User: The target is a colicin immunity protein: MNKMNNKMLLVIREILQSRSSNNLHLVKCLSEGSCTKNEYKELMNLVAIELCDKGFDDTSEPTSYGLELEKIIDQLNHLIWQ
The starting binder is a nanobody: EVQLVESGGGLVQPGGSLRLSCAASGVTGRTDAWGWFRQAPGKGREFVATHSSFGTSDRTNYADSVKGRFTISRDNAGNSVYLQMNSLRAEDTAVYYCLFLLYDSGSGGTIYGYWGQGTQVTVSS

Predicted complex (target, then binder):
Amino acid sequence: MNKMNNKMLLVIREILQSRSSNNLHLVKCLSEGSCTKNEYKELMNLVAIELCDKGFDDTSEPTSYGLELEKIIDQLNHLIWQ
Amino acid sequence: EVQLVESGGGLVQPGGSLRLSCAASGVTGRTDAWGWFRQAPGKGREFVATHSSFGTSDRTNYADSVKGRFTISRDNAGNSVYLQMNSLRAEDTAVYYCLFLLYDSGSGGTIYGYWGQGTQVTVSS
Repeated sequence: MNKMNNKMLLVIREILQSRSSNNLHLVKCLSEGSCTKNEYKELMNLVAIELCDKGFDDTSEPTSYGLELEKIIDQLNHLIWQ
Repeated sequence: EVQLVESGGGLVQPGGSLRLSCAASGVTGRTDAWGWFRQAPGKGREFVATHSSFGTSDRTNYADSVKGRFTISRDNAGNSVYLQMNSLRAEDTAVYYCLFLLYDSGSGGTIYGYWGQGTQVTVSS
């Protein structure tokens, strides 16, 4: 049942603070599993931007942060289609 | 298998324009994101621009050094991304790489990252 663990919530909160602070209220619906489908999709978009921007090292490999972002995208997609 | 082909690099004078292209073959669907990066000699690789189609509407993001001069766009009919580079400066000289992120929900939600080989952009009089 657990849809989003606390580590993932903190990462998403930081992304919202830096990229879309107007949407910080989405942390609440995310923690409750109660976001709308479009809200989950908007979060996926922001995490995908972060992954592209900051998720890879100079050798083109995902960093540990990048791997966490990939897991977050997968979890958000799962929540959309549940 | 997904393959990326970059093109459009070259030599251009300061103030000029170039349009880079990156085409992905072997792909279907629209749940993806694209990035452009660049690497000047002796420097680390630098983020340039991102286009994401993961959400309800597309989002873009740009490095501060290129905002207002560069535009990322995607071909709706194909699997290509473009970088329109205007008002080029000597400091834009670099090898430009594209990144393609593909989310494959059918294989358990795996994200695949593909990198191009790079295309040289040289801004010099």
Where do they meet?

Expert: On a mostly helical surface. The binder's CDR2 loop covers target Asn45 and Ile49, while CDR3 reaches target Cys52, Phe56 and Asp74, with framework residues alongside. Numbering is sequential along each chain. Every complex here is modeled, and every outcome is predicted rather than measured.

User: Classify binder mutations tryptophan 34 to phenylalanine, serine 52 to alanine and aspartate 58 to glycine, together, as affinity-enhancing, affinity-reducing or neutral.

Expert: Affinity-enhancing, by prediction, so this becomes the parent, the best design so far. In CDR2, Ala52 trades serine's hydrogen bond to target Asn45 for packing, and Gly55 loses its backbone bond there. Binder positions 34 and 58 only graze the target, before and after. No single mutation can be credited.

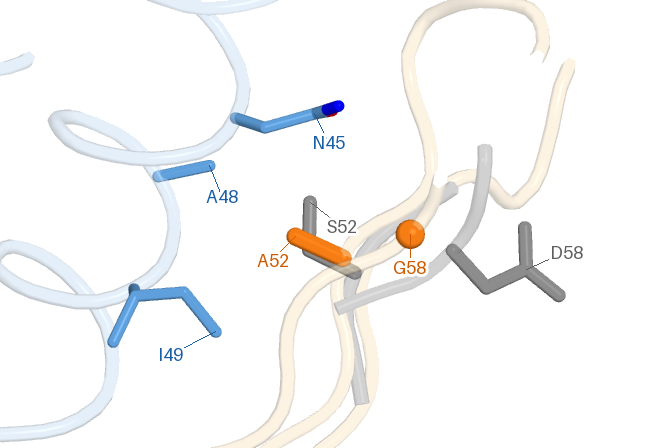
Serine 52 to alanine and aspartate 58 to glycine, with old side chains gray, new ones orange, and target Asn45, Ala48 and Ile49 blue. Dashes in these pictures mark polar contacts in a single prediction; the description keeps to bonds found in a majority of the models.

User: Does serine 107 to arginine hurt or help binding?

Expert: Neither, as modeled, so the parent stays. Neither side chain at this CDR3 position keeps hold of the target.

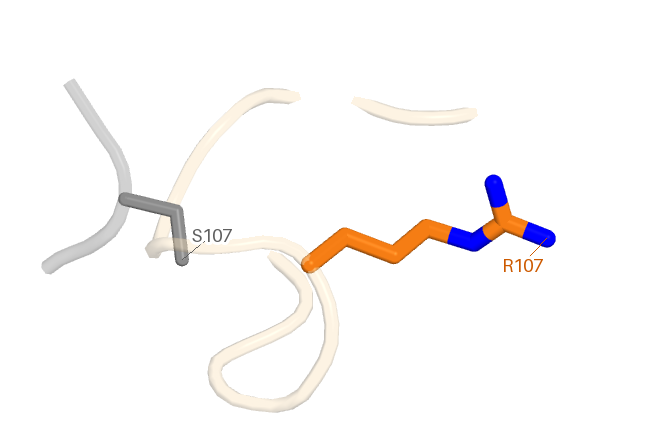
Serine 107 to arginine, overlaid on the new pose, with no target residue near enough to draw.

User: True or false: leucine 99 to serine changes binding very little.

Expert: False; predicted binding deteriorates sharply. CDR3's Leu99 rests against target Cys52 and Phe56, and the variant cannot be placed reliably. Small, polar serine probably leaves that hydrophobic patch uncovered.

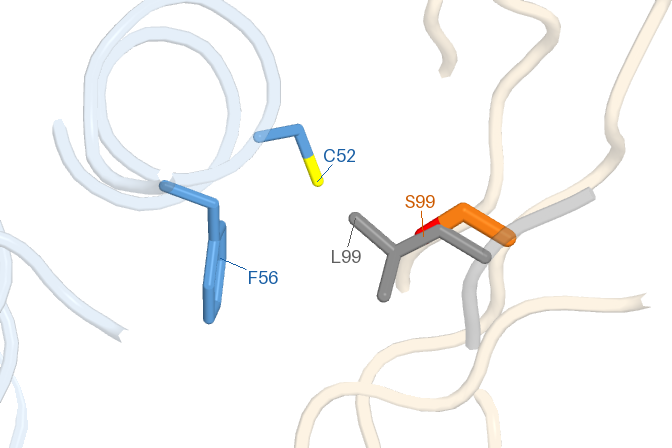
Leucine 99 to serine, beside target Cys52 and Phe56.

User: Does alanine 33 to serine weaken or strengthen the grip?

Expert: It weakens the predicted grip. CDR1's Ala33 brushes target Ala48 and Cys52, while serine brushes only Ala48. A hydroxyl may suit these nonpolar neighbors poorly.

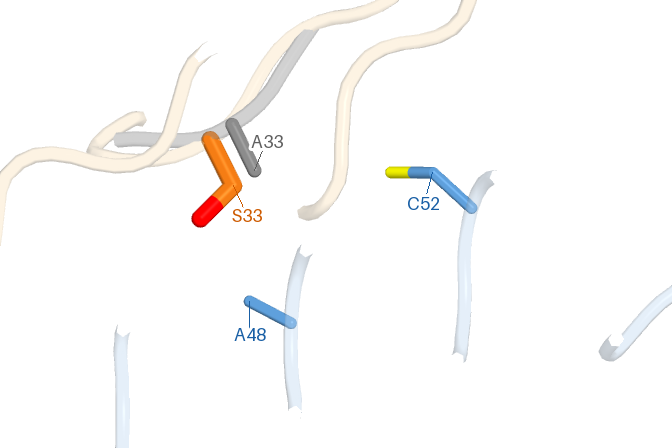
Alanine 33 to serine, near target Ala48 and Cys52.

User: How would you classify serine 53 to proline?

Expert: Strongly affinity-reducing, by prediction. CDR2's Ser53 only skims target Asn45, so that contact hardly explains why the variant lacks a dependable pose. Proline may constrain the loop unfavorably in this particular parent.

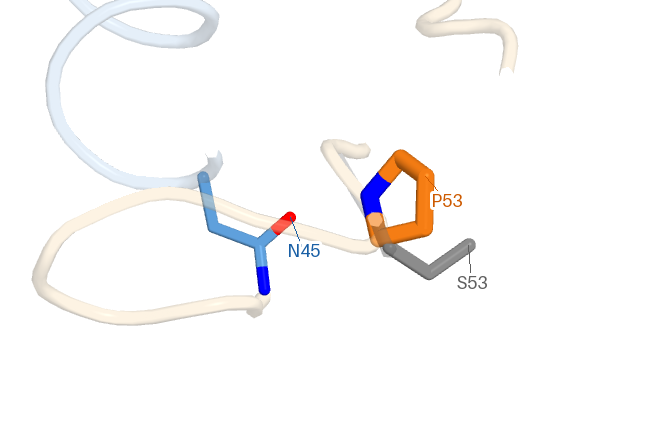
Serine 53 to proline, overlaid on the parent's pose near target Asn45.

User: Do phenylalanine 34 to isoleucine, glycine 55 to lysine and tyrosine 103 to glutamine together hurt or help?

Expert: They hurt predicted binding badly, leaving the pose uncertain. In the parent, Phe34 and Gly55 make only glancing contact, while CDR3's Tyr103 hydrogen-bonds to target Asp74 and Asn77. Losing tyrosine could matter, but this round doesn't isolate it.

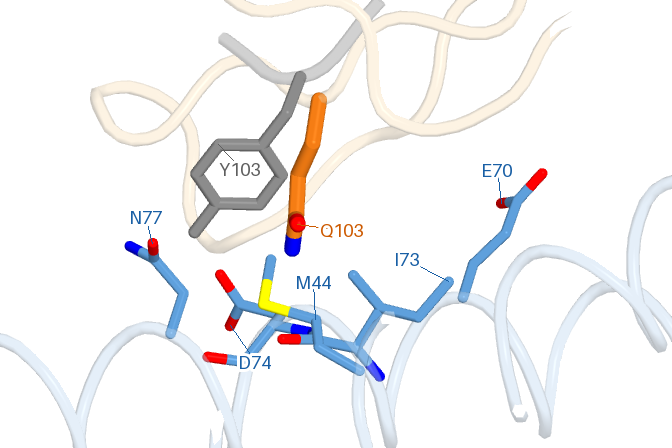
Tyrosine 103 to glutamine, overlaid on the parent's pose near target Ile73, Asp74 and Asn77.

User: True or false: leucine 101 to serine makes little difference.

Expert: False; computed binding falls steeply, with no trustworthy pose. CDR3's Leu101 covers target Leu51, Cys52 and Phe56, again suggesting that this patch needs hydrophobic bulk.

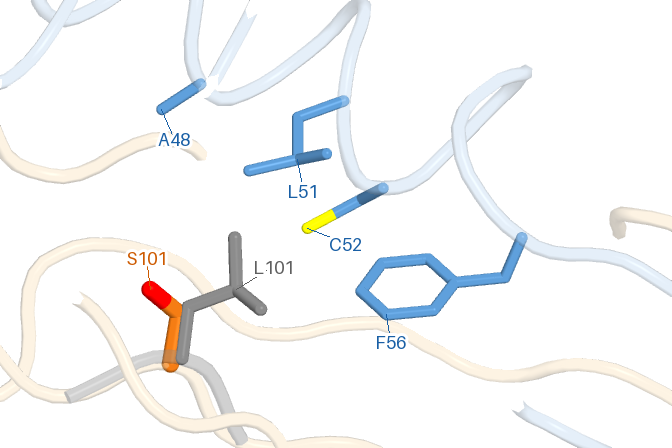
Leucine 101 to serine, overlaid on the parent's pose near target Leu51, Cys52 and Phe56.

User: Do phenylalanine 34 to tryptophan, phenylalanine 54 to asparagine and serine 57 to threonine weaken or strengthen the grip?

Expert: They greatly weaken the modeled grip, and no clear pose emerges. Of the three parent residues, only CDR2's Phe54 makes substantial contact, against target Met44, Asn45 and Ala48. Losing its ring is a plausible but unproven cause.

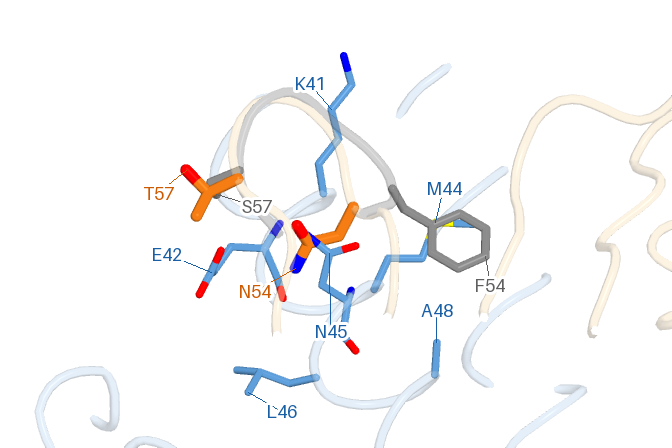
Phenylalanine 54 to asparagine and serine 57 to threonine, overlaid on the parent's pose near target Met44, Asn45 and Ala48.

User: Classify phenylalanine 54 to tyrosine.

Expert: Predicted to be strongly affinity-reducing, with no reliable placement. The ring survives, so the added hydroxyl may fit poorly where phenylalanine meets target Met44 and Ala48.

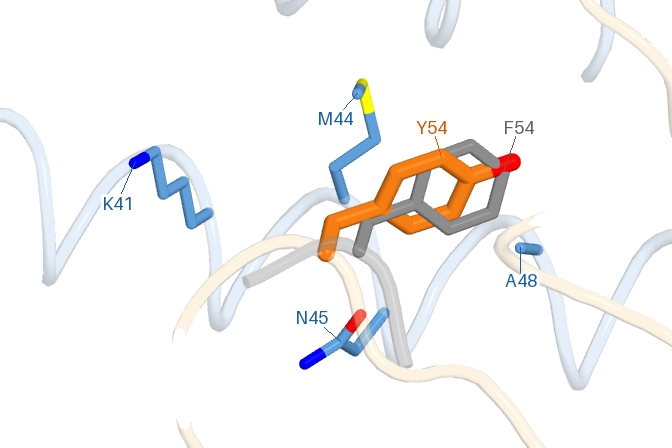
Phenylalanine 54 to tyrosine, beside target Lys41, Met44, Asn45 and Ala48.

User: Does arginine 59 to phenylalanine hurt or help?

Expert: It helps predicted binding and is carried forward. This CDR2 position gives up a hydrogen bond to target Ser20 and a salt bridge to Glu42, laying a ring against target Glu42, Asn45 and Leu46. Binder framework Phe37 also gains contact with target Asp53. Packing apparently compensates for the lost polar bonds.

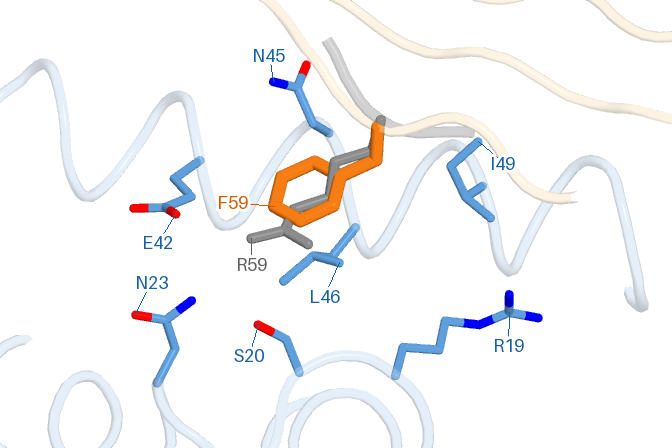
Arginine 59 to phenylalanine, near target Ser20, Glu42, Asn45 and Leu46.

User: True or false: serine 107 to arginine, glycine 108 to serine and glycine 113 to arginine together change little.

Expert: False; modeled binding improves, and all three CDR3 mutations enter the parent. Where glycine only grazes target Phe56, Arg113 lies against Phe56 and Pro62 and forms a salt bridge with target Glu70. Binder Arg107 now meets target Trp81, and Ser108 brushes target Asn77. Arg113 looks the likeliest contributor, since Arg107 alone is neutral in an earlier parent, but it isn't isolated.

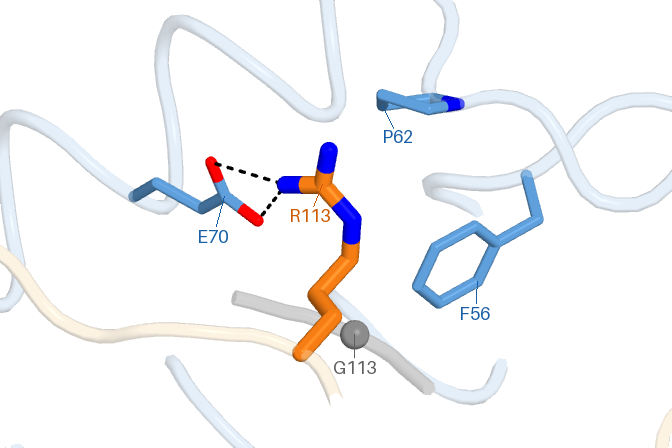
Glycine 113 to arginine, beside target Phe56, Pro62 and Glu70.

User: Do threonine 50 to phenylalanine, threonine 56 to glutamine and arginine 113 to methionine loosen or tighten the grip?

Expert: They loosen the predicted grip greatly, and the pose shifts. In CDR2, Phe50 adds target Ala48 to threonine's contacts with Ile49 and Cys52, while Gln56 reaches target Trp81. Binder Met113 loses the salt bridge, and framework Arg45 loses hydrogen bonds to target Asp58 and Ser60. Added bulk or lost charge could be responsible.

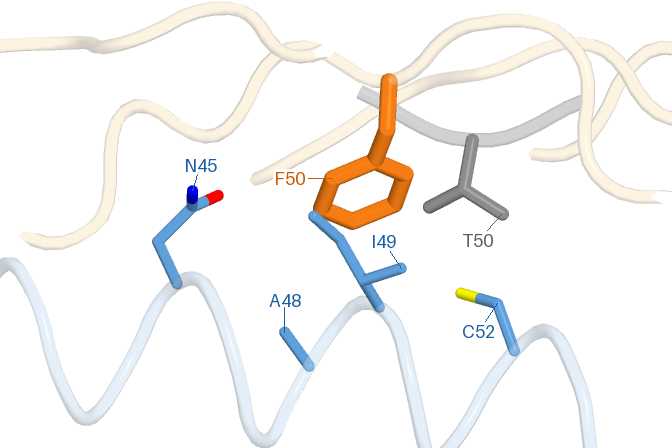
Threonine 50 to phenylalanine, near target Ala48, Ile49 and Cys52.

User: Classify serine 53 to lysine, phenylalanine 59 to tryptophan and arginine 113 to leucine, combined.

Expert: Strongly affinity-reducing, as computed. Binder Lys53 keeps the parent's backbone bond to target Asn45, and Trp59 adds contact with target Glu42. Binder Leu113 still touches target Glu70 but cannot pair with its charge. That loss is shared with the previous round, which is suggestive but not proof.

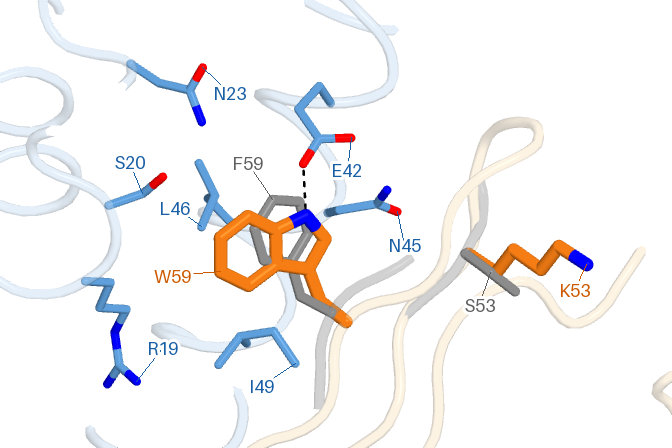
Phenylalanine 59 to tryptophan and serine 53 to lysine, near target Glu42, Asn45, Leu46 and Ile49.

User: Do serine 53 to proline, phenylalanine 59 to leucine and tyrosine 103 to phenylalanine hurt or help?

Expert: Neither, by prediction, so the parent stays. Binder Pro53 trades the backbone bond for packing against target Asn45 and Ala48, and Leu59 loses most of the ring's contacts. Binder Phe103 cannot hydrogen-bond to target Asp74, settling against Met44, Ala48 and Ile73 instead. Gains may offset losses, and proline's earlier penalty evidently depends on context.

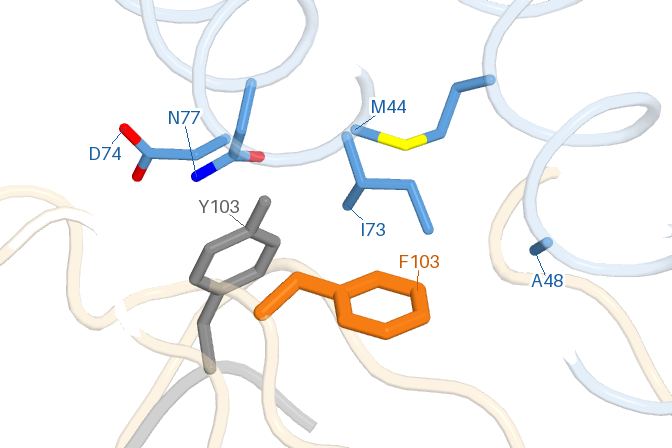
Tyrosine 103 to phenylalanine, among target Met44, Ala48, Ile73, Asp74 and Asn77.

User: True or false: phenylalanine 54 to glutamine leaves binding much the same.

Expert: False; expected binding deteriorates. Glutamine keeps the backbone bond to target Asn45 but leaves Met44 for Lys41, and binder Ser53 and Tyr103 lose hydrogen bonds. A nonpolar ring seems to suit this spot better.

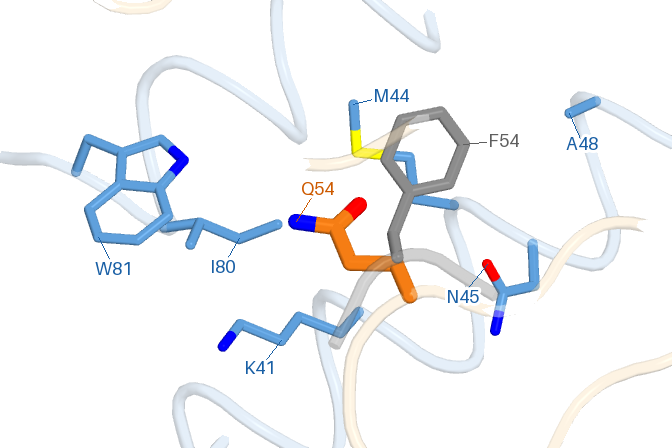
Phenylalanine 54 to glutamine, near target Lys41, Met44 and Asn45.

User: Does phenylalanine 59 to arginine weaken or strengthen the grip?

Expert: The predicted grip is essentially unchanged, so phenylalanine stays. Arginine matches its packing against target Asn45, Leu46 and Ile49 and restores the bonds to Ser20 and Glu42. Phenylalanine's earlier advantage seems to depend on the parent.

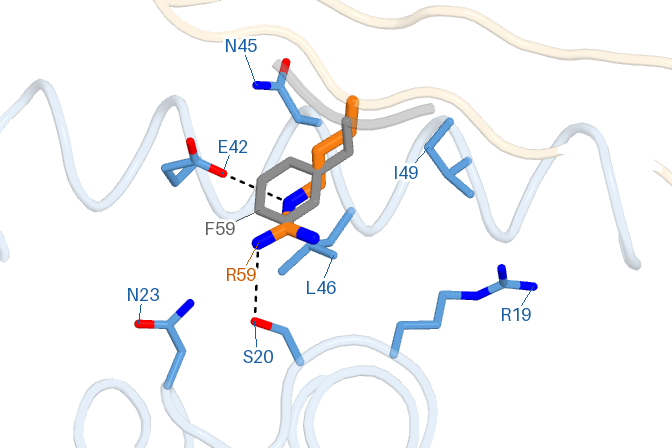
Phenylalanine 59 to arginine, near target Ser20, Glu42, Asn45, Leu46 and Ile49.

User: Which design is best overall?

Expert: The one carrying Phe34, Ala52, Gly58, Phe59, Arg107, Ser108 and Arg113, predicted to bind far better than the start: EVQLVESGGGLVQPGGSLRLSCAASGVTGRTDAFGWFRQAPGKGREFVATHASFGTSGFTNYADSVKGRFTISRDNAGNSVYLQMNSLRAEDTAVYYCLFLLYDSGRSGTIYRYWGQGTQVTVSS

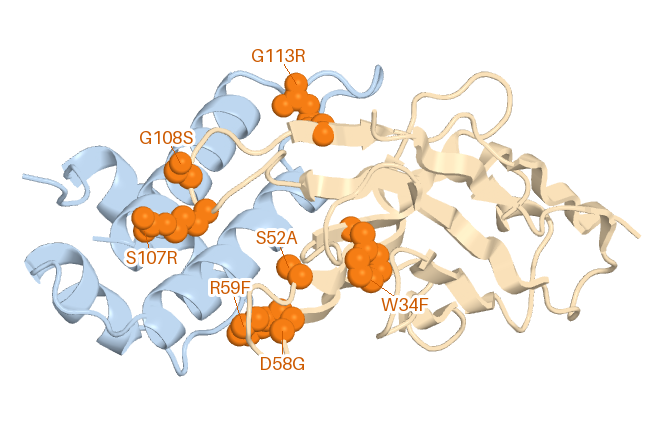
The final complex, with the target pale blue, the binder pale orange and mutated side chains as orange spheres.

User: What does this target want from a binder?

Expert: The predictions favor hydrophobic side chains at binder positions 99 and 101, where leucines cover target Phe56 and Leu51, and phenylalanine at binder position 54, against target Met44 and Asn45. Binder position 59 accepts phenylalanine or arginine along the target helix.

Combined mutations suggest, less firmly, a small residue at binder position 52 and a positive charge at 113 facing target Glu70. An aromatic ring at binder position 103 also seems preferred, though its hydroxyl can be dispensable.

The predictions disfavor serine at binder positions 33, 99 and 101, polar replacements at 54, even tyrosine, and possibly extra bulk at 50. Proline at 53 is risky, tolerated here only alongside other changes.